User: A phenylalanine sits beside acidic residues on a helix of my target, the head decoration protein from Caulobacteraceae. How does my 76-residue minibinder meet that surface?

Target: MSIITGEAEAAYEDFAEDFEDGVLTVPGEATSDGQGGWVPGAPVTHDCKALVTDYSDYRRISLGIPATDRQVLVLGGSLPAGVIPAKGHKITAPDPSNGGAMRTFDVIAKTGDPASALYKLQAS

Starting binder: MSEKKYSKTPRKLARKMKKFSRKVIPEKLSKLDEGQAKKFLKLIEDFQEASKRFEKDNDDDAFVKAIEVLLELIAQ

Co-folded model of the target and the binder:
């Protein structure tokens, strides 16, 4: 029996352990090439906890979600402060429809509250 | 790696969510005032409904909803 009443924090950590290890990739800043053009900077990666899941047929029809897109859940607490998934990022995580093979998705959209503990990503 | 691990992950997570709600809910509820308790009880109802729908119909939307509500319950 614990004297410390941290069961909510322990429950979150135990819950997070059942998510899969994933990687969020953020594009690097563009820099000038000195000739009026630009070159992309190096991408930045962040480890996170992610879970590749799906959309119901109802959600796909009602929201116009292509059959090729998946819903990827990312625990907000598993990312560094200030790192928020967004369109143009990539998310890499095990794909349960392909035996858990790591797959890199393009983030198409993010839904949910900006202060959310859970990011819900439309990923392709 | 086992294909069964990845194909069963949502069901394992759902069972864990229900198990943890049984531990967390009584502790948090006992510390809330009347107004906070009403909000918390509504979240519990939402979690139970979403979990039941997922177990019955394999509804992916219900699975995601159950996770969302549980995280909110934990944060209260």
């Amino acid at each position: 029996m614990s004297i410390i009443t941290g069961e909510a924090e322990a429950a979150y950590e135990d819950f997070a352990e059942d998510f899969e290890d994933g990687v969020l990739t953020v594009p690097g800043e563009a820099t000038s090439d000195g000739q009026g053009g630009w070159v992309p900077g190096a991408p930045v990666t962040h480890d996170c906890k992610a879970l590749v899941t799906d959309y119901s047929d109802y959600r796909r029809i009602s929201l116009g979600i292509p059959a090729t897109d998946r819903q990827v859940l990312v625990l907000g607490g598993s990312l560094p402060a200030g790192v928020i998934p967004a369109k143009g990022h990539k998310i890499t995580a095990p794909d349960p429809s392909n035996g858990g093979a790591m797959r890199t998705f393009d983030v198409i959209a993010k839904t949910g509250d900006p202060a959310s503990a859970l990011y819900k990503l439309q990923a392709s | 790696m086992s294909e069964k691990k990845y194909s069963k992950t949502p069901r394992k997570l759902a069972r864990k969510m229900k198990k943890f709600s049984r531990k967390v809910i009584p502790e948090k509820l006992s510390k809330l005032d009347e107004g906070q308790a009403k909000k918390f009880l509504k979240l519990i109802e939402d979690f139970q409904e979403a979990s039941k729908r997922f177990e019955k119909d394999n509804d992916d939307d219900a699975f995601v909803k159950a996770i969302e509500v549980l995280l909110e319950l934990i944060a209260q």

Expert: The binder's helices 1 and 3 surround that residue, target F15, with L13, M17, I67, L70 and L71, while charged side chains form salt bridges nearby. Every structure and binding outcome here is computed rather than measured.

User: What does D59L do in the first trial?

Expert: It makes the design less likely to bind, by the model. Binder D59 lies in a loop and only grazes target S56. With leucine there is no reliable pose, and so small a contact does not explain the setback. The starting design remains the current lead.

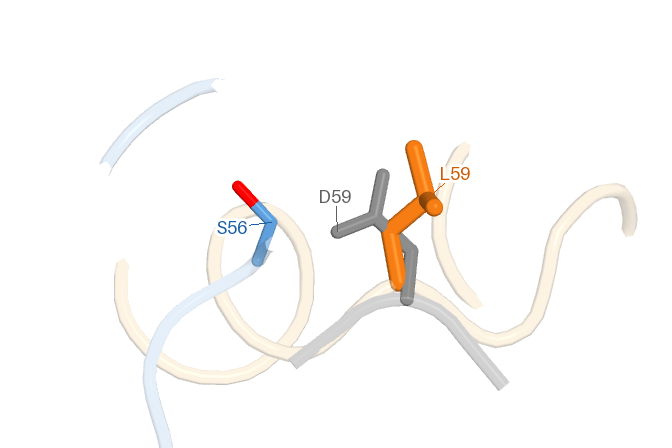
D59L near target S56, with the old side chain gray, the new one orange and target residues blue. Only one of the repeated predictions is pictured each time, with dashes for its possible hydrogen bonds; only those that persist from model to model count as bonds in the text.

User: What about E27K+D61N+V64E?

Expert: The calculation strongly disfavors it. In the current lead, E27 on helix 1 sits near the like-charged target E7. On helix 3, D61 hydrogen-bonds to target S56 and pairs with R59, while V64 rests against target L73 and K120. The variant cannot be placed with confidence. Losing a salt bridge and charging a nonpolar contact could both hurt, but their effects are not separated.

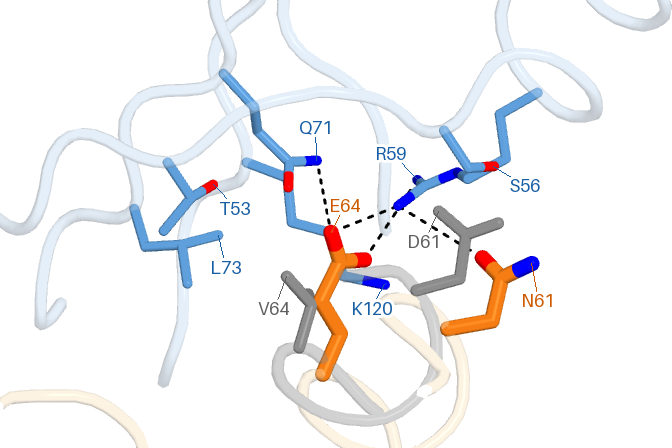
V64E and D61N with target S56, R59, L73 and K120.

User: And E27N+D61E+E68D?

Expert: This set is less likely to bind, by the model. Binder N27 leaves target E7, E61 keeps the links to target S56 and R59, and D68 retains the salt bridge to target K120 while adding a hydrogen bond to S116. However, the pose shifts, and binder K16 loses its hydrogen bond to the backbone of target D14, which may outweigh the local gains.

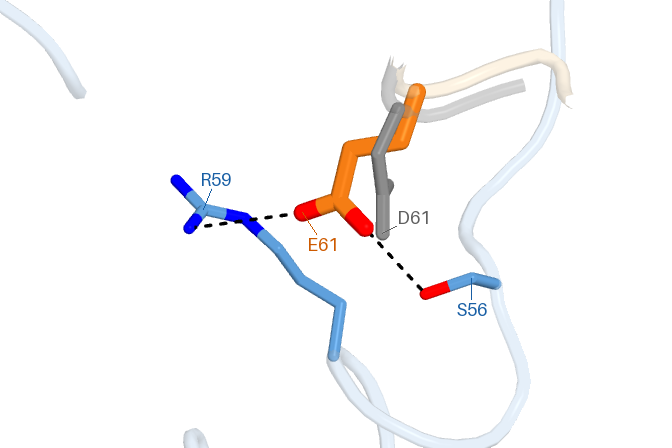
D61E beside target S56 and R59.

User: How does E3R fare?

Expert: The prediction is essentially unchanged. Neither side chain at this early position in helix 1 holds a steady contact with the target. Binder I74 loses its contact with target A8, at no evident cost.

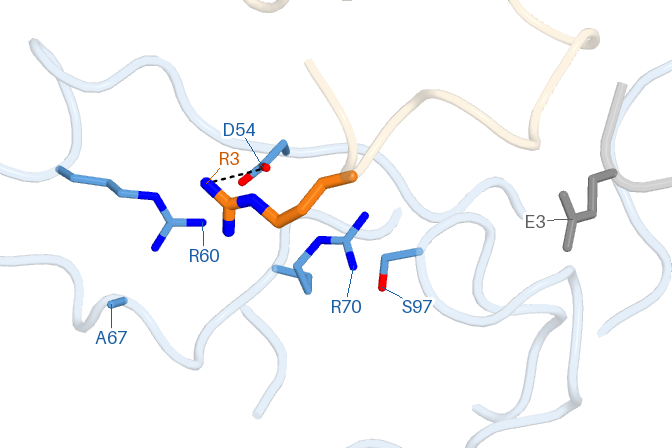
E3R with target D54, R60 and R70, the old binder overlaid on the new pose.

User: What happens with E68Q?

Expert: It is neither favored nor disfavored by the calculation. The salt bridge to target K120 becomes a hydrogen bond, suggesting that a neutral polar partner serves about as well here. The starting design is still the current lead.

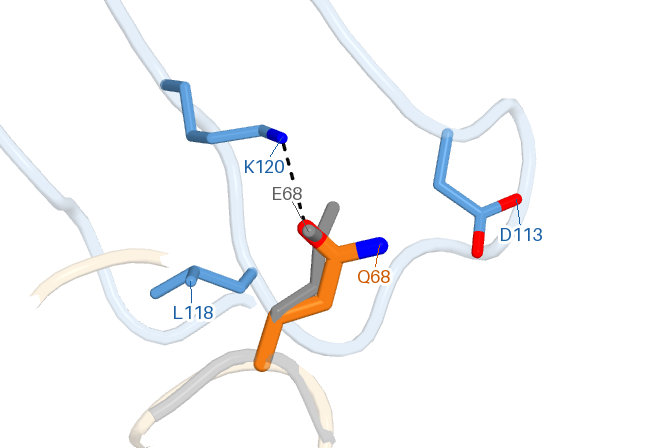
E68Q with target D113, L118 and K120.

User: What about F20L+D60N+L71K?

Expert: Binding becomes far less likely, by the model. Beforehand, binder F20 touches target D14, binder D60 lies near the like-charged target D54, and binder L71 nestles among target Y12, F15, A117 and L118. No dependable pose emerges afterward. Burying lysine in that nonpolar patch is a plausible cost, although this trial cannot assign blame.

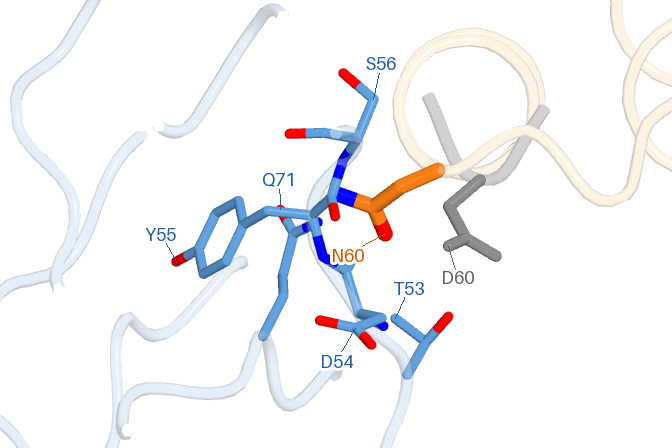
D60N near target T53, D54 and S56, the variant overlaid on the earlier pose.

User: And K28L?

Expert: The calculation rates it about level with the current lead. On helix 1, K28 just brushes target A8, whereas leucine meets target I3, as binder F40 now does too. Binder D60 also moves away from target D54. These changes bring no net predicted benefit, so the mutation is not kept.

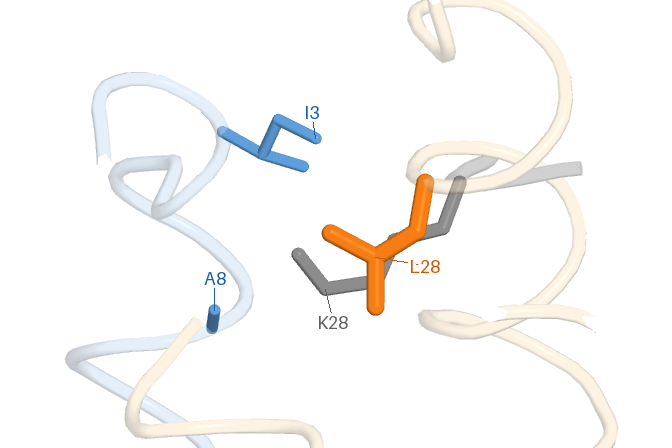
K28L with target I3 and A8.

User: What does F20L do alone?

Expert: It is strongly favored by the calculation and becomes the current lead. Where phenylalanine on helix 1 lies against the acidic target D14, leucine settles among target A11, Y12 and F15. The smaller side chain probably fits that nonpolar surface better and lets the binder reseat.

In the shifted pose, binder K23 touches target A8 and forms a salt bridge with E7, and binder E27 no longer sits near that like charge. Binder D60 and I67 give up packing against target D54 and F15, respectively. The earlier setback with F20L therefore seems to stem from its companions or from the combination.

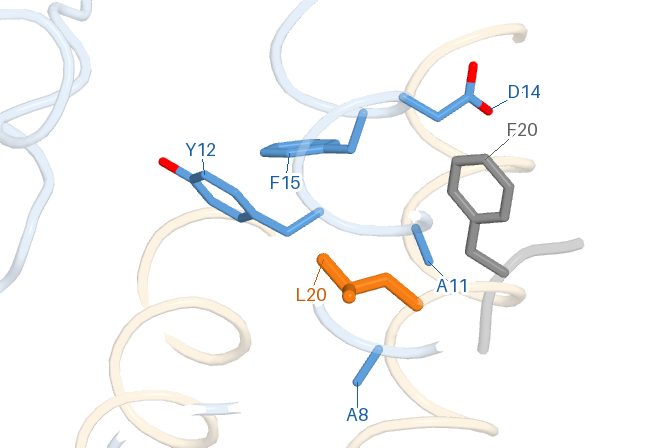
F20L among target A11, Y12, D14 and F15.

User: What if E72H is added?

Expert: The design is about as likely to bind as before, by the model. E72 on helix 3 has no stable partner, while histidine hydrogen-bonds to target D113 and touches S116. Such polar contacts may only repay the cost of displacing water. The mutation is not carried forward.

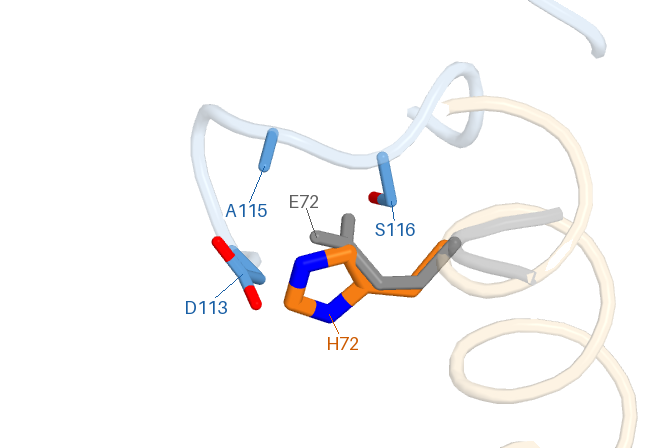
E72H beside target D113, A115 and S116.

User: How about K16E?

Expert: The calculation disfavors it. K16 on helix 1 forms salt bridges with target D14 and D18, hydrogen-bonds to the D14 backbone and lies against F15. Glutamate replaces all this with a negative charge near D14, so repulsion is a likely cause. The pose shifts and binder K23 loses target E7, and new packing from helix 3 does not compensate.

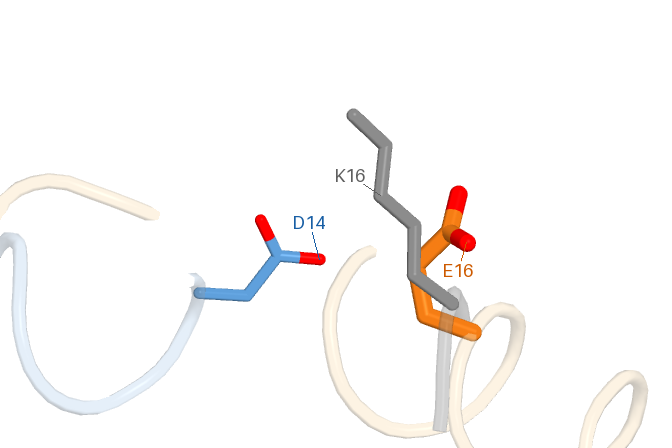
K16E near target D14, the old binder overlaid on the new pose.

User: And E3D+K16H+D61T?

Expert: By the model, this variant is much less likely to bind. Binder position 3 still has no steady contact. H16 hydrogen-bonds to target D18 but lacks lysine's salt bridges, and T61 loses target S56 and scarcely reaches R59. As the pose moves, binder L13 leaves target D18 and F19, and binder M17 leaves target F15. Weakening both polar anchors may loosen the packing between them, though no single mutation is isolated.

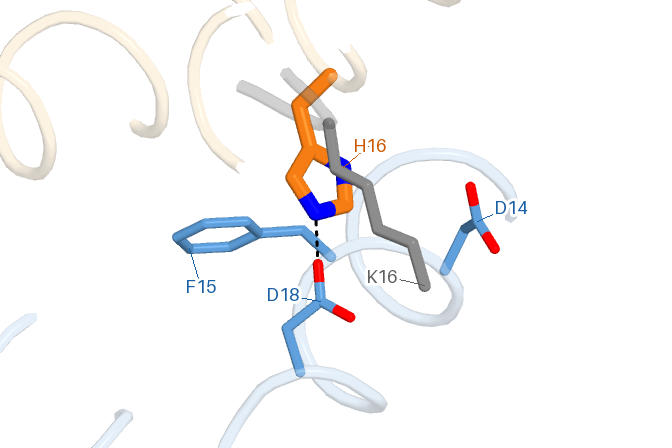
K16H with target D14, F15 and D18.

User: What does E27Q change?

Expert: Predicted binding hardly moves. Glutamine keeps the contact with target I4 and the hydrogen bond to the T5 backbone, though another hydrogen bond to T5 disappears. The charge seems dispensable in this pose. The current lead still carries only F20L.

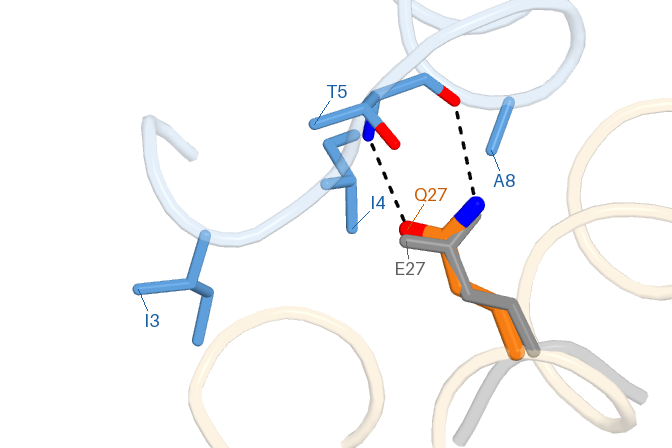
E27Q near target I3, I4 and T5.

User: What about D60P+I67M+E72K?

Expert: Together they make binding more likely, by the model, and all three enter the current lead. Along helix 3, D60 only skims target T53 and D54, whereas proline rests on S56. M67 keeps isoleucine's contacts with target F19 and L118 and also reaches F15 and L73. K72 gains a salt bridge with target D113, whose backbone now hydrogen-bonds to binder E68. Fuller packing and complementary charge may both help, but the credit belongs to the set.

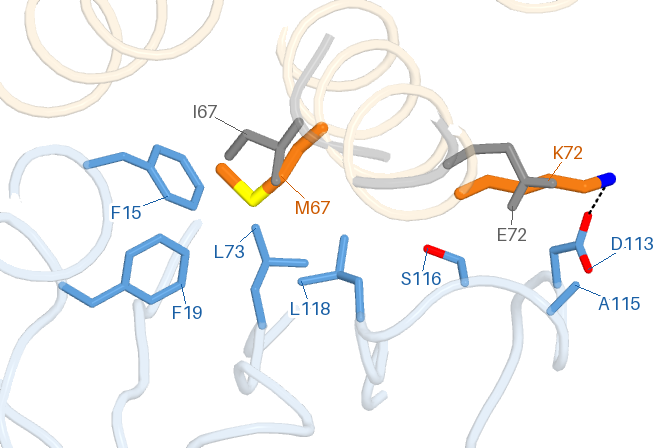
I67M and E72K with target F15, F19, L73, D113 and L118.

User: How does L71F fare?

Expert: The calculation favors it, and it joins the current lead. By this stage, binder L71 touches only target L118. Phenylalanine also reaches target M1, Y12, F15, L75 and A117, so the ring appears to fill a broad nonpolar hollow. Binder L13 gains target L51, while binder E68 loses its hydrogen bond to the backbone of target D113.

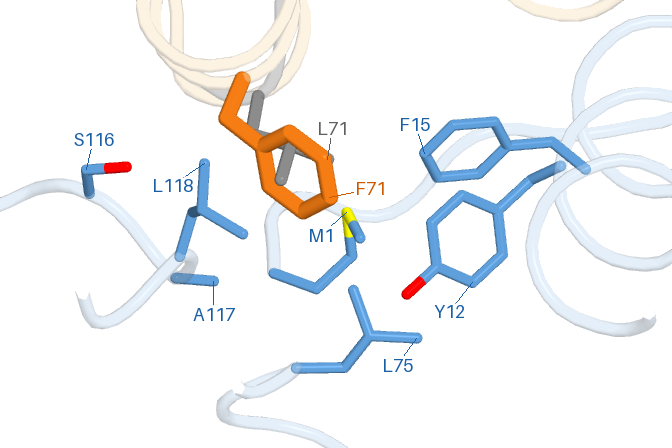
L71F among target M1, Y12, F15, L75, A117 and L118.

User: And E3R+L20F+I74V?

Expert: That combination is heavily disfavored by the calculation. Binder position 3 grazes target G99 either way. F20 keeps target A11 and F15 but loses Y12, and V74 on helix 3 trades target M1 and I4 for A8. Binder K23 also loses its packing against target E7 and A8. The earlier single mutations make L20F the main suspect, but I74V may contribute.

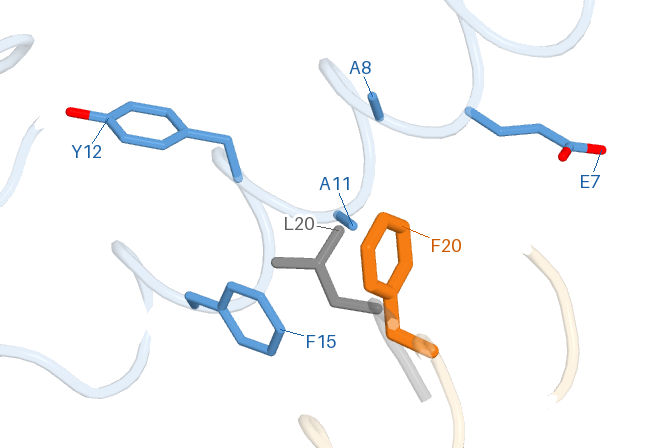
L20F with target E7, A8, A11, Y12 and F15.

User: What happens with Y6M?

Expert: The model finds little difference, and the mutation is not kept. Y6 on helix 1 lies against target E20, P94, P96, G99 and G100, while methionine holds no steady contact. Binder K28 gains a hydrogen bond to the backbone of target I3. Either that compensates, or the tyrosine contributes less than its contacts suggest.

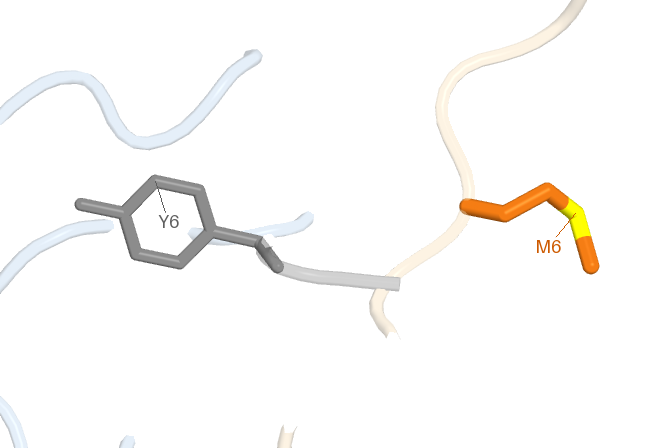
Y6M, the old binder overlaid on the new pose, with no target residue close enough to draw.

User: Which design is best overall?

Expert: The one carrying F20L+D60P+I67M+L71F+K72 in place of E72, with a confidently predicted interface. By the model, it is far more likely to bind than the starting design.

Final binder: MSEKKYSKTPRKLARKMKKLSRKVIPEKLSKLDEGQAKKFLKLIEDFQEASKRFEKDNDPDAFVKAMEVLFKLIAQ

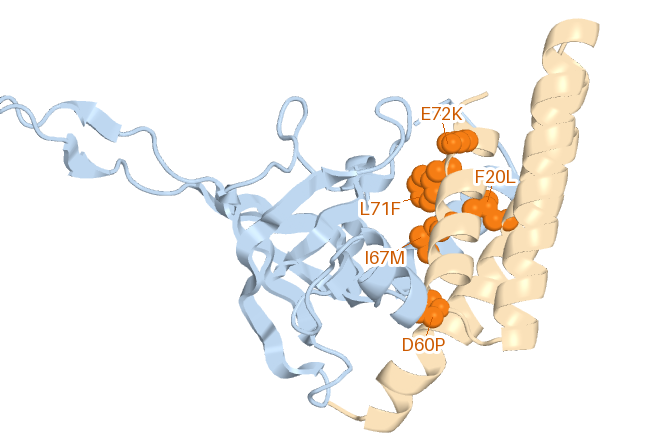
The final complex, with the target pale blue, the binder pale orange and the changed side chains as orange spheres.

User: What does this target want from a binder?

Expert: The predictions favor nonpolar side chains sized to fit around target F15. The clearest cases are leucine at binder position 20, against target A11 and Y12, and phenylalanine at binder position 71, reaching target Y12, L75 and L118. Binder L13, M17, V64 and M67 complete that surface, although M67 is supported only together with P60 and K72.

Around this core, the predictions favor lysine at binder position 16, facing target D14 and D18. More tentatively, they favor keeping binder K23 near target E7 and binder D61 near target S56 and R59. Single mutations at binder positions 3, 6, 27, 28, 68 and 72 make little computed difference. The calculations argue against an acid at binder position 16 or phenylalanine at 20 and, from combined mutations only, against charges at 64 or 71.